A minibinder for a Bifidobacterium phage protein

The binder covers a surface built mostly from the β-strands of its target, a phage protein from Bifidobacterium. Aromatic and aliphatic side chains lie there among several arginines, and the 92-residue helical binder rests across them.

Target sequence: MNAAETVAFLRCETTLSHGLRAAGQPTTLGSMRVLCAPGQYERATQAGRTVATSGYDLYLRGAPAFAVRIGDKAVIRDETLTVTHTPEEWRRGGRCVGVQYHVEREEDL

Starting binder: MSKKLRLKNFSLKTLERIVLYLLEMYREYVKKKGNENPEKYENIKKMLEEAAKEAPKNIEDVEFFGFAVFTGRGIPPEVFSKMFDEVLEKFQ

Co-folded model of the target and the binder:
């Protein structure tokens, strides 16, 4: 029941090529064992419209071995998704209880 | 108050009761907010209900799942931490 899944995180740095921005080669940050909860998400636009997105909330138990930031890629369940929110660390006293990552499908971005 | 963090070994039966109590607190919170994504809510709720059926092995499991549920509904982690302290005192 508590079936953790492996997620791999990648980082693609933006580079300049002939004055244009381009994605650099992916760098593997590492892998983690996470609980994965699929979801649908909504955001209000400036025009008052609701835009639907989808992805996963990923829950890491304990402290992360490497830093993840907005824009990083997450590979899980044979999908590549984008980290869209700053990872949220949960702390009690000096102990890191866990981290929540929020990743969304690129086609919804 | 947050210094009552000795992670006591509760019995498995007590841990199950703690999880059920947290689930009720979560249900009350969601009812008051009223605007959560229904599918995300149901997925998280199902995950927690399944975890409750397997009986948590220790209080740290309950702590972790509580953070996931409450912060997924917009409760700041420090607010959940205070709620968890109160729950631990209740089940001493």
């Amino acid at each position: 029941m508590n079936a953790a899944e492996t997620v791999a995180f990648l980082r693609c740095e933006t580079t300049l090529s002939h004055g244009l921005r381009a994605a650099g080669q992916p760098t593997t940050l590492g892998s983690m064992r996470v609980l994965c909860a699929p979801g649908q998400y909504e955001r209000a636009t400036q025009a008052g419209r609701t835009v639907a997105t989808s992805g996963y909330d990923l829950y890491l138990r304990g402290a992360p071995a490497f830093a993840v930031r907005i824009g990083d890629k997450a590979v899980i369940r044979d999908e590549t998704l984008t980290v869209t929110h700053t990872p949220e660390e949960w702390r009690r006293g000096g102990r890191c209880v866990g981290v929540q990552y929020h990743v969304e499908r690129e086609e919804d971005l | 108050m947050s210094k009552k963090l000795r992670l006591k070994n509760f019995s498995l039966k007590t841990l199950e009761r703690i999880v059920l109590y947290l689930l009720e607190m979560y249900r009350e919170y969601v009812k008051k907010k009223g605007n959560e994504n229904p599918e995300k809510y149901e997925n998280i709720k199902k995950m927690l209900e399944e975890a409750a059926k397997e009986a948590p092995k220790n209080i740290e499991d309950v702590e972790f799942f509580g953070f996931a549920v409450f912060t997924g509904r917009g409760i700041p982690p420090e607010v959940f931490s205070k709620m968890f302290d109160e729950v631990l005192e209740k089940f001493q």

All structures and binding effects described here are computed, and none has been measured.

At the outset, the binder's fourth helix presents Phe64 and Phe67 to a patch that includes the target's Tyr59, Trp90 and Val97. The binder's Asp61, Glu63 and Asp85 form salt bridges with target arginines. Each mutant is made from the working design, the best so far, and is compared with it.

1. The swap is Phe67Tyr, and predicted affinity for the target worsens greatly. In the fourth helix, Phe67 lies against the target's Trp90, Arg92 and Val97. With tyrosine there, the binder cannot be placed reliably, so there are no new contacts to inspect. The added hydroxyl may be hard to bury in such largely nonpolar surroundings. Phenylalanine stays.

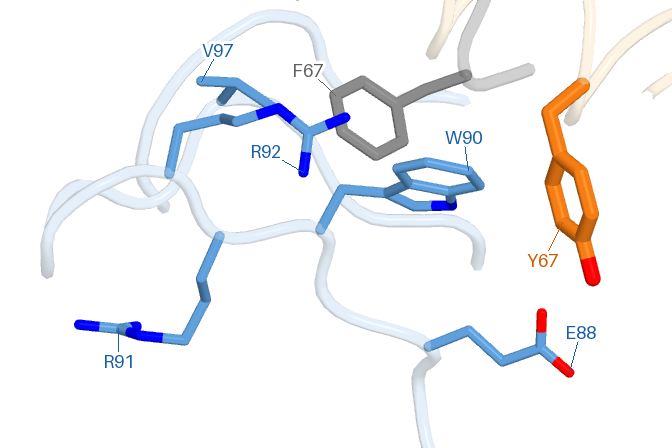
Phe67Tyr near the target's Trp90, Arg92 and Val97, with the old side chain in gray, the new one in orange and target residues in blue. The close-ups each come from a single predicted structure, whose polar contacts are dashed; the discussion ignores those that don't recur across predictions.

2. Following Glu50Lys, the target is expected to be bound about as well as by the working design. Neither side chain makes a lasting contact from this position in the third helix, which may be why the charge reversal is tolerated. Binder Met47 loses target Tyr59 and binder Glu54 loses target Met1, at little apparent cost. The swap is not kept.

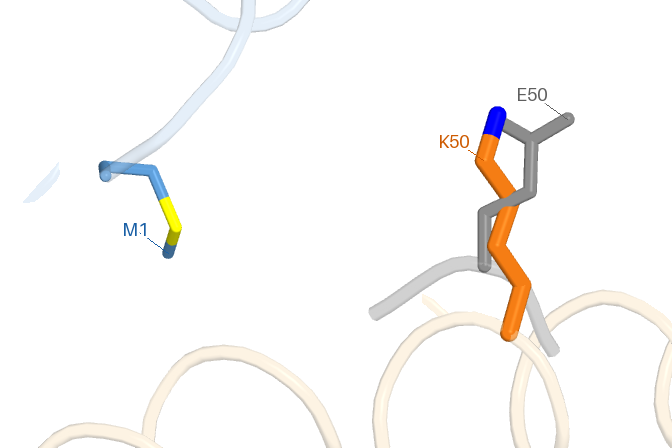
Glu50Lys, shown with the target's Met1.

3. If the binder undergoes Glu60Ala and Phe67Leu, its complex is predicted to form far less readily. Glu60, in the fourth helix, only grazes the target's Arg61, whereas Phe67 meets target Trp90, Arg92 and Val97. No dependable arrangement emerges for the mutant. Leucine lacks the broad, flat face of a ring, but the loss of a negative charge near an arginine could also contribute. Both swaps are dropped.

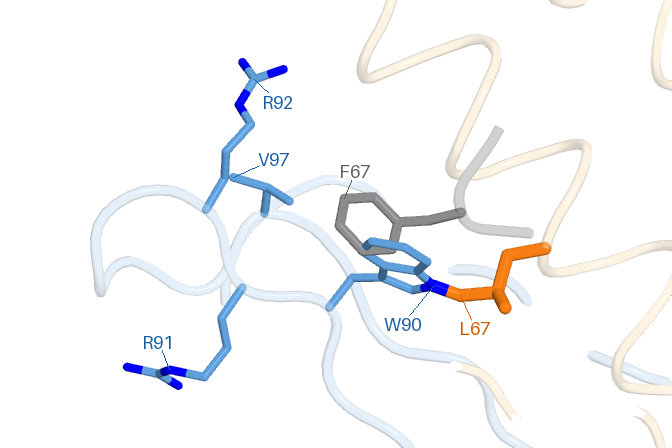
Phe67Leu beside the target's Trp90, Arg91, Arg92 and Val97.

4. After Glu54Ala, modelled binding is sharply reduced. This loop glutamate rests against the target's Met1, and with alanine the binder's position becomes uncertain. Mutant 2 gives up the same contact with little effect, so the contacts do not explain the result. Glu54 is retained.

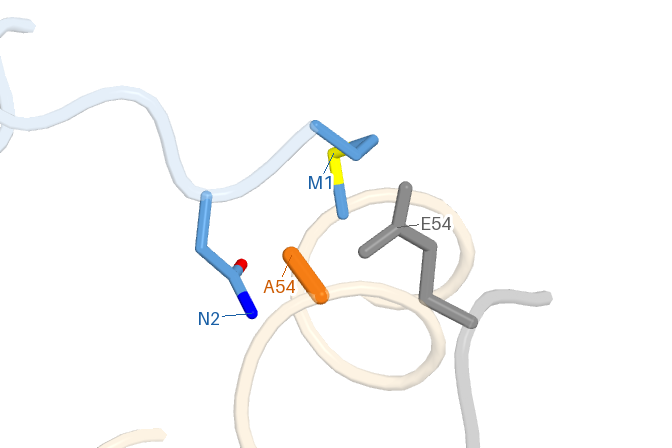
Glu54Ala near the target's Met1 and Asn2, with the mutant laid onto the earlier design's pose.

5. The model indicates that Phe64Trp strengthens the interface. Phe64 touches the target's Tyr59, Leu60, Arg61, Trp90, Val97 and Gly98. The binder shifts in the mutant, and Trp64 keeps target Leu60 and Arg61, reaches Met1 and Leu35, and hydrogen-bonds to the backbone of Leu60. Its larger ring and NH donor, which phenylalanine lacks, plausibly account for the gain.

In the new position, the binder's Asn43, Met47 and Phe67 pick up target Pro38, Leu35 and Tyr59, respectively. Binder Phe67 leaves target Arg92, and binder Ala68 draws back from target Tyr59 and Trp90. This mutant becomes the working design.

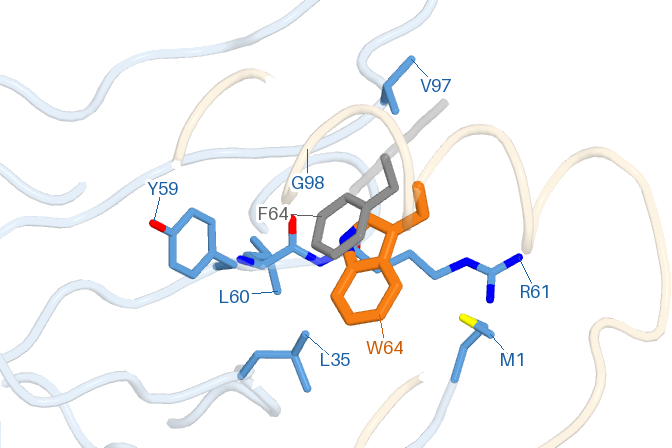
Phe64Trp among the target's Met1, Leu35, Tyr59, Leu60, Arg61, Val97 and Gly98.

6. The swap is Lys82Gln, and predicted affinity falls steeply. Neither residue holds a contact with the target from this site in the fifth helix, yet the binder moves. Its Trp64 now meets target Tyr59, Trp90 and Val97, while its Glu39, Asn43 and Met47 lose target Gln40, Pro38 and Leu35, respectively. The effect appears indirect, and the contacts do not reveal what causes the movement. Lys82 stays.

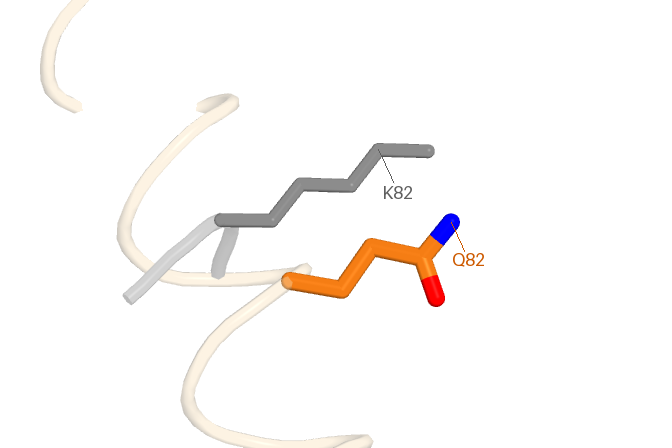
Lys82Gln, with no target residue close enough to be drawn.

7. Following Ile44Gln and Phe67Trp, the target is expected to be bound less well than by the working design. In the third helix, Ile44 only skims the target, whereas Gln44 hydrogen-bonds to target Asp57 and Tyr59. Trp67 keeps the phenylalanine's contacts with target Tyr59, Trp90, Val97, Gly98 and Val99, and adds Gln100.

Elsewhere, binder Glu39 loses its hydrogen bond to target Gln40, and binder Phe80 parts from target Val97. The new contacts may not repay the cost of burying a polar amide or accommodating a larger ring, though the two effects cannot be separated. Neither swap is kept.

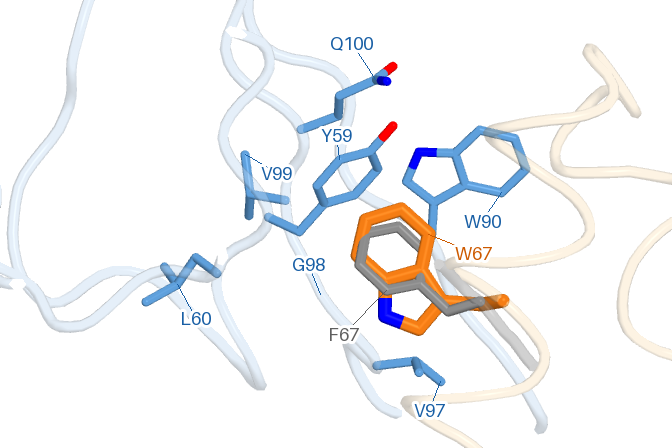
Phe67Trp with the target's Tyr59, Trp90 and Val97 to Gln100.

8. With Trp64Tyr and Phe84Glu, the complex is predicted to form much less readily. Tyrosine cannot reproduce the shape of Trp64 or the placement of its hydrogen bond to target Leu60. Phe84, in the fifth helix, lies along the target's Arg92. Glutamate might seem a natural partner for arginine, but it removes a nonpolar surface that may support both that side chain and the binder's fold. The mutant finds no convincing fit, and either swap could be responsible. Both are discarded.

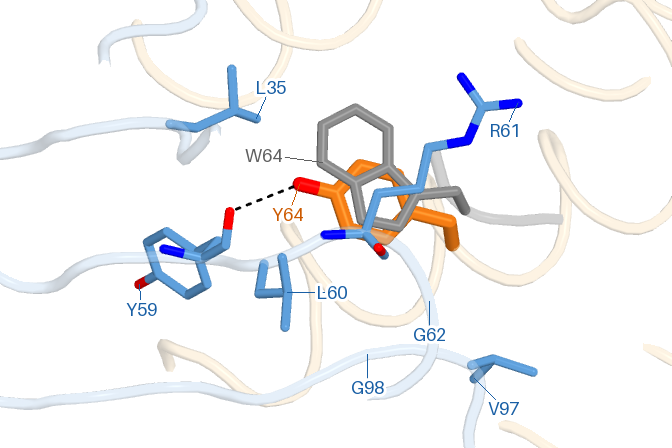
Trp64Tyr near the target's Leu35, Tyr59, Leu60 and Arg61.

9. After Pro56Gly and Phe84Trp, computed binding is greatly reduced. Pro56 sits in a loop and just brushes the target's Met1, while Phe84 adjoins target Arg92. The mutant's placement is unresolved. Glycine may loosen a loop that proline holds rigid, or tryptophan may be too bulky at position 84. The working design is unchanged.

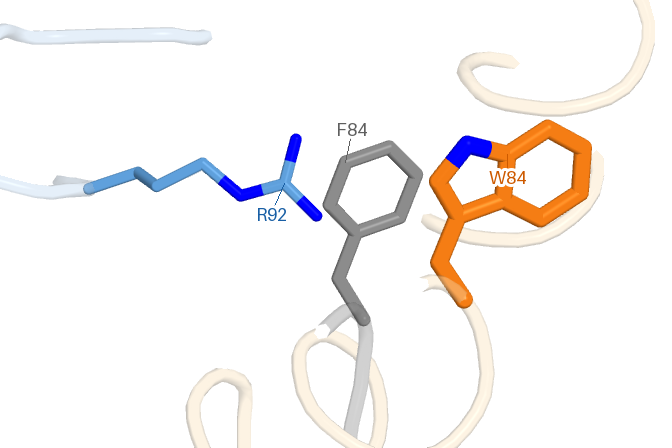
Phe84Trp beside the target's Arg92.

10. The model suggests that Ile44Ala and Met47Gln together weaken the interface severely. Both lie in the third helix. Ala44 loses the isoleucine's marginal contacts, and where Met47 spans the target's Leu35, Cys36, Ala37 and Tyr59, Gln47 retains only Leu35. Binder Glu39 and Glu54 lose hydrogen bonds to target Gln40 and Asn2, and binder Glu63 leaves target Val97. Removing nonpolar surface from this helix probably hurts, although neither swap is tested alone. Both are dropped.

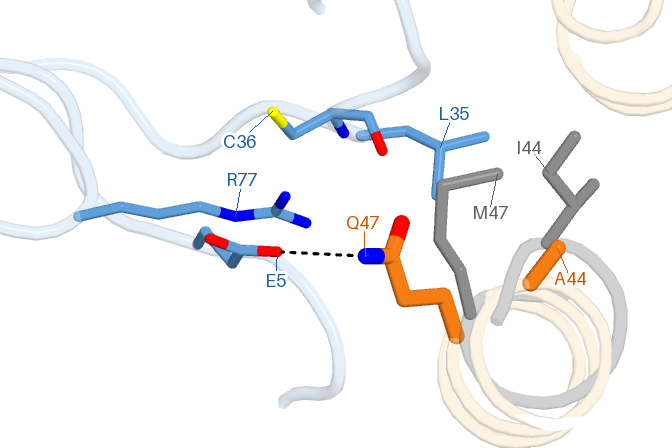
Met47Gln and Ile44Ala with the target's Glu5, Leu35, Cys36 and Arg77, the old binder being laid onto the new pose.

11. The swap is Gly72Arg, and predicted affinity worsens greatly. Gly72, in the fourth helix, makes only glancing contact with the target's Tyr59. The mutant cannot be positioned with any certainty, perhaps because a long, charged side chain is hard to accommodate where there was none. Glycine stays.

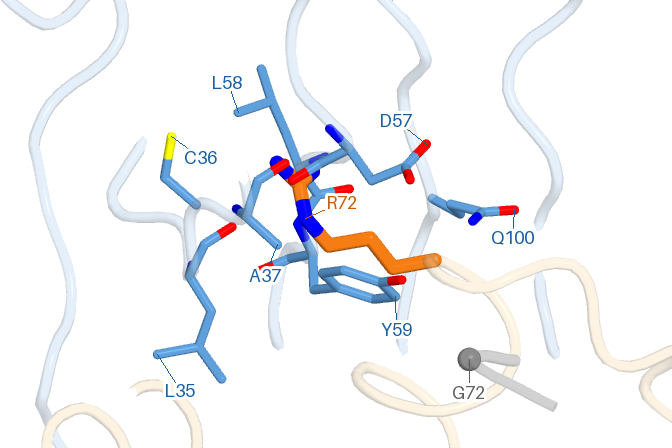
Gly72Arg near the target's Leu35, Asp57, Tyr59 and Gln100, with the mutant laid onto the earlier design's pose.

12. Following Ala68Ile and Phe84Leu, the target is expected to be bound better than by the working design. Ala68, in the fourth helix, scarcely reaches the target's Tyr59, whereas isoleucine settles against its ring. Leu84 preserves the contact with target Arg92. Binder Trp64 also gains target Tyr59, though the hydrogen bonds from binder Glu39 and Glu54 to target Gln40 and Asn2 disappear. Closer nonpolar packing around the tyrosine is a plausible cause, but the credit belongs to the pair. Both swaps join Trp64 in the working design.

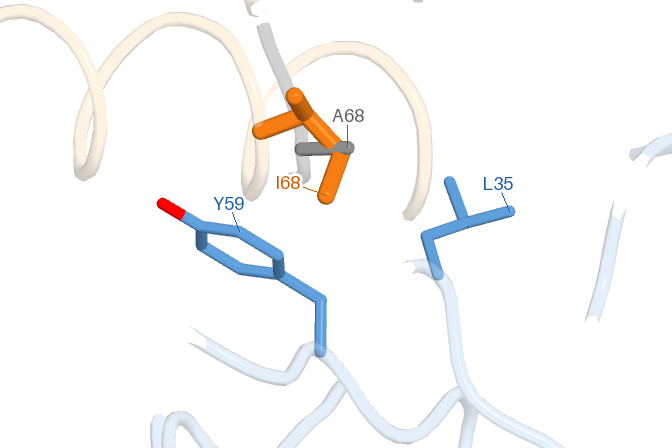
Ala68Ile beside the target's Leu35 and Tyr59.

13. If the binder undergoes Pro77Phe, its complex is predicted to form far less readily. Pro77, in the fifth helix, fits against the target's Glu88 and Trp90. Phenylalanine keeps Trp90 but trades Glu88 for Arg91 and Arg92. Meanwhile, the binder's Asn43, Met47 and Phe80 lose target Pro38, Leu35 and Trp90, respectively. The bulkier ring seems to disturb the seating of the whole binder, so proline is retained.

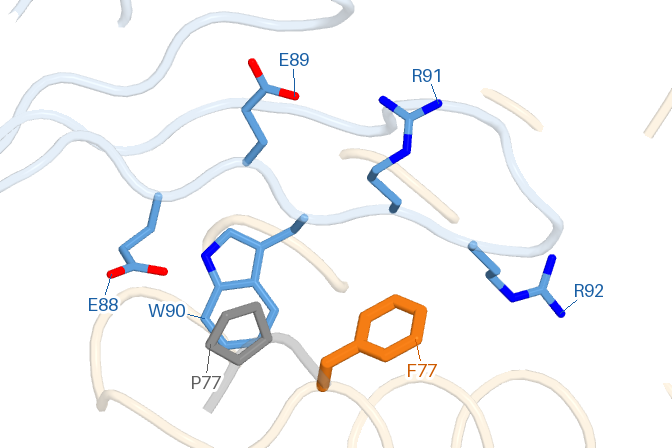
Pro77Phe along the target's Glu88 to Arg92.

14. After Thr71Met and Pro77Phe, modelled binding is strongly reduced. Thr71, in the fourth helix, touches the target's Tyr59 and Trp90, and methionine extends this to Glu88 and Gln100. Phe77 again lies along target Trp90, Arg91 and Arg92. Binder Phe67 gains target Val97, but binder Phe80 loses that residue and Arg92, and binder Asn43 loses target Pro38. Since Pro77Phe is damaging alone, the result shows only that Met71 does not rescue it. Neither is kept.

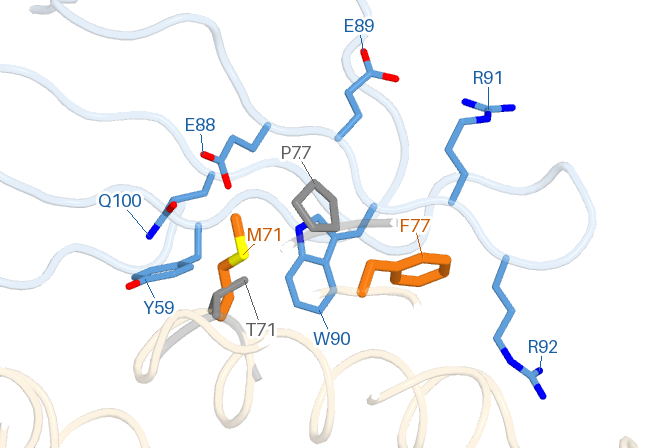
Thr71Met and Pro77Phe with the target's Tyr59, Glu88 to Arg92, and Gln100.

15. The model indicates that Asn37Tyr leaves the interface about as strong as before. This loop position exchanges a faint contact with the target's Gln40 for an equally faint one with target Tyr41. It probably lies too near the rim for a ring to bury much surface. The swap is not carried forward.

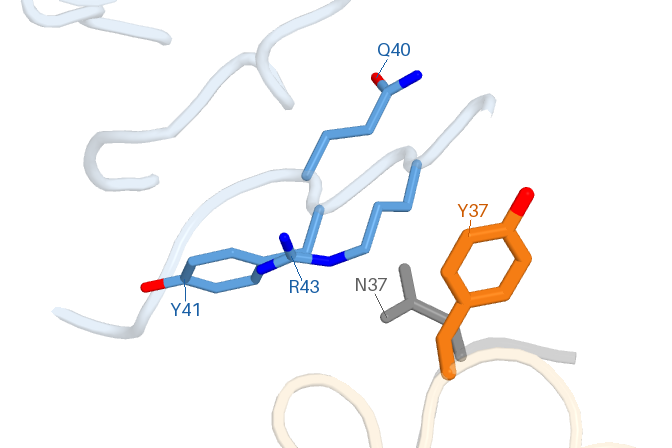
Asn37Tyr near the target's Gln40, Tyr41 and Arg43.

16. The swap is Phe70Val, and predicted affinity drops sharply. Phe70, in the fourth helix, only grazes the target's Trp90, and valine makes no lasting contact. However, binder Ile68 loses target Tyr59, and binder Ser81 loses its backbone hydrogen bond with target Arg92. The phenylalanine may brace the helices that present these residues, a task for which the smaller, β-branched valine is poorly suited. Phe70 stays.

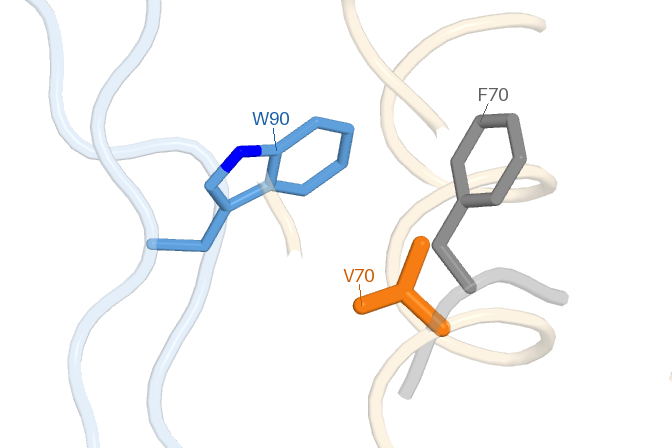
Phe70Val beside the target's Trp90.

17. Following Gly72Arg and Pro77Phe, the target is expected to be bound far less well than by the working design. Arg72 reaches the target's Tyr59, where glycine now has no lasting contact, and Phe77 leaves target Glu88 to lie against Trp90, Arg92 and Val97. The binder shifts, and its Asn43, Met47 and Thr71 lose target Pro38, Leu35 and Trp90, respectively. Each swap has already fared badly alone, and together they seem to displace a better fit. Both are dropped.

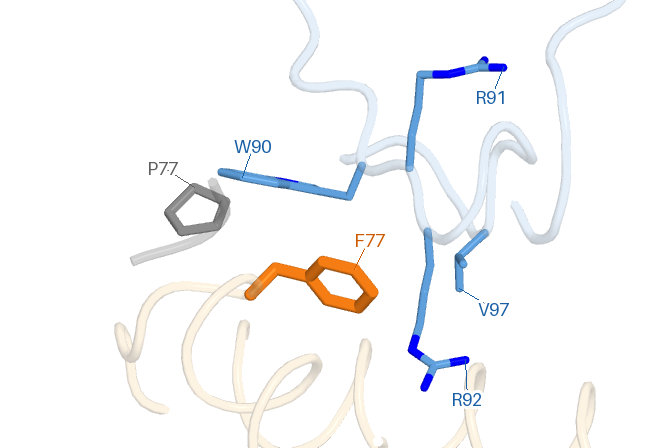
Pro77Phe with the target's Trp90, Arg91, Arg92 and Val97, the old binder being laid onto the new pose.

The best design overall is mutant 12, which carries Phe64Trp, Ala68Ile and Phe84Leu. It is predicted to bind far better than the starting design, and its interface is modelled with confidence.

Final binder: MSKKLRLKNFSLKTLERIVLYLLEMYREYVKKKGNENPEKYENIKKMLEEAAKEAPKNIEDVEWFGFIVFTGRGIPPEVFSKMLDEVLEKFQ

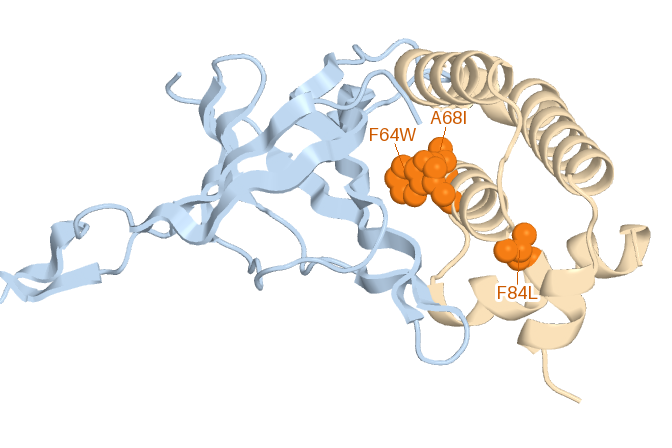
The whole final complex, with the target in pale blue, the binder in pale orange and the side chains that differ from the start as orange spheres.

For this target, the predictions favor a closely fitted nonpolar face over its Leu35, Tyr59, Trp90 and Val97. The binder's fourth helix supplies most of it, with tryptophan at 64, phenylalanine at 67, and isoleucine at 68 and Thr71 against the target's tyrosine. Binder Met47 covers target Leu35 and Ala37. In the fifth helix, a compact proline at 77 and Phe80 meet target Trp90, while leucine at 84, favored together with Ile68, lies along target Arg92. Acidic residues complete the modelled interface, although none of these is varied: binder Asp61 pairs with target Arg61, binder Glu63 with target Arg92 and Arg95, and binder Asp85 with target Arg92.

The predictions also favor keeping the binder's Glu54, Phe70 and Lys82, despite their sparse contacts. They disfavor tyrosine at 67, arginine at 72, phenylalanine at 77 and, from a paired swap, stripping nonpolar surface from positions 44 and 47. A larger side chain that reaches more of this target is worth having only if the rest of the binder stays well seated.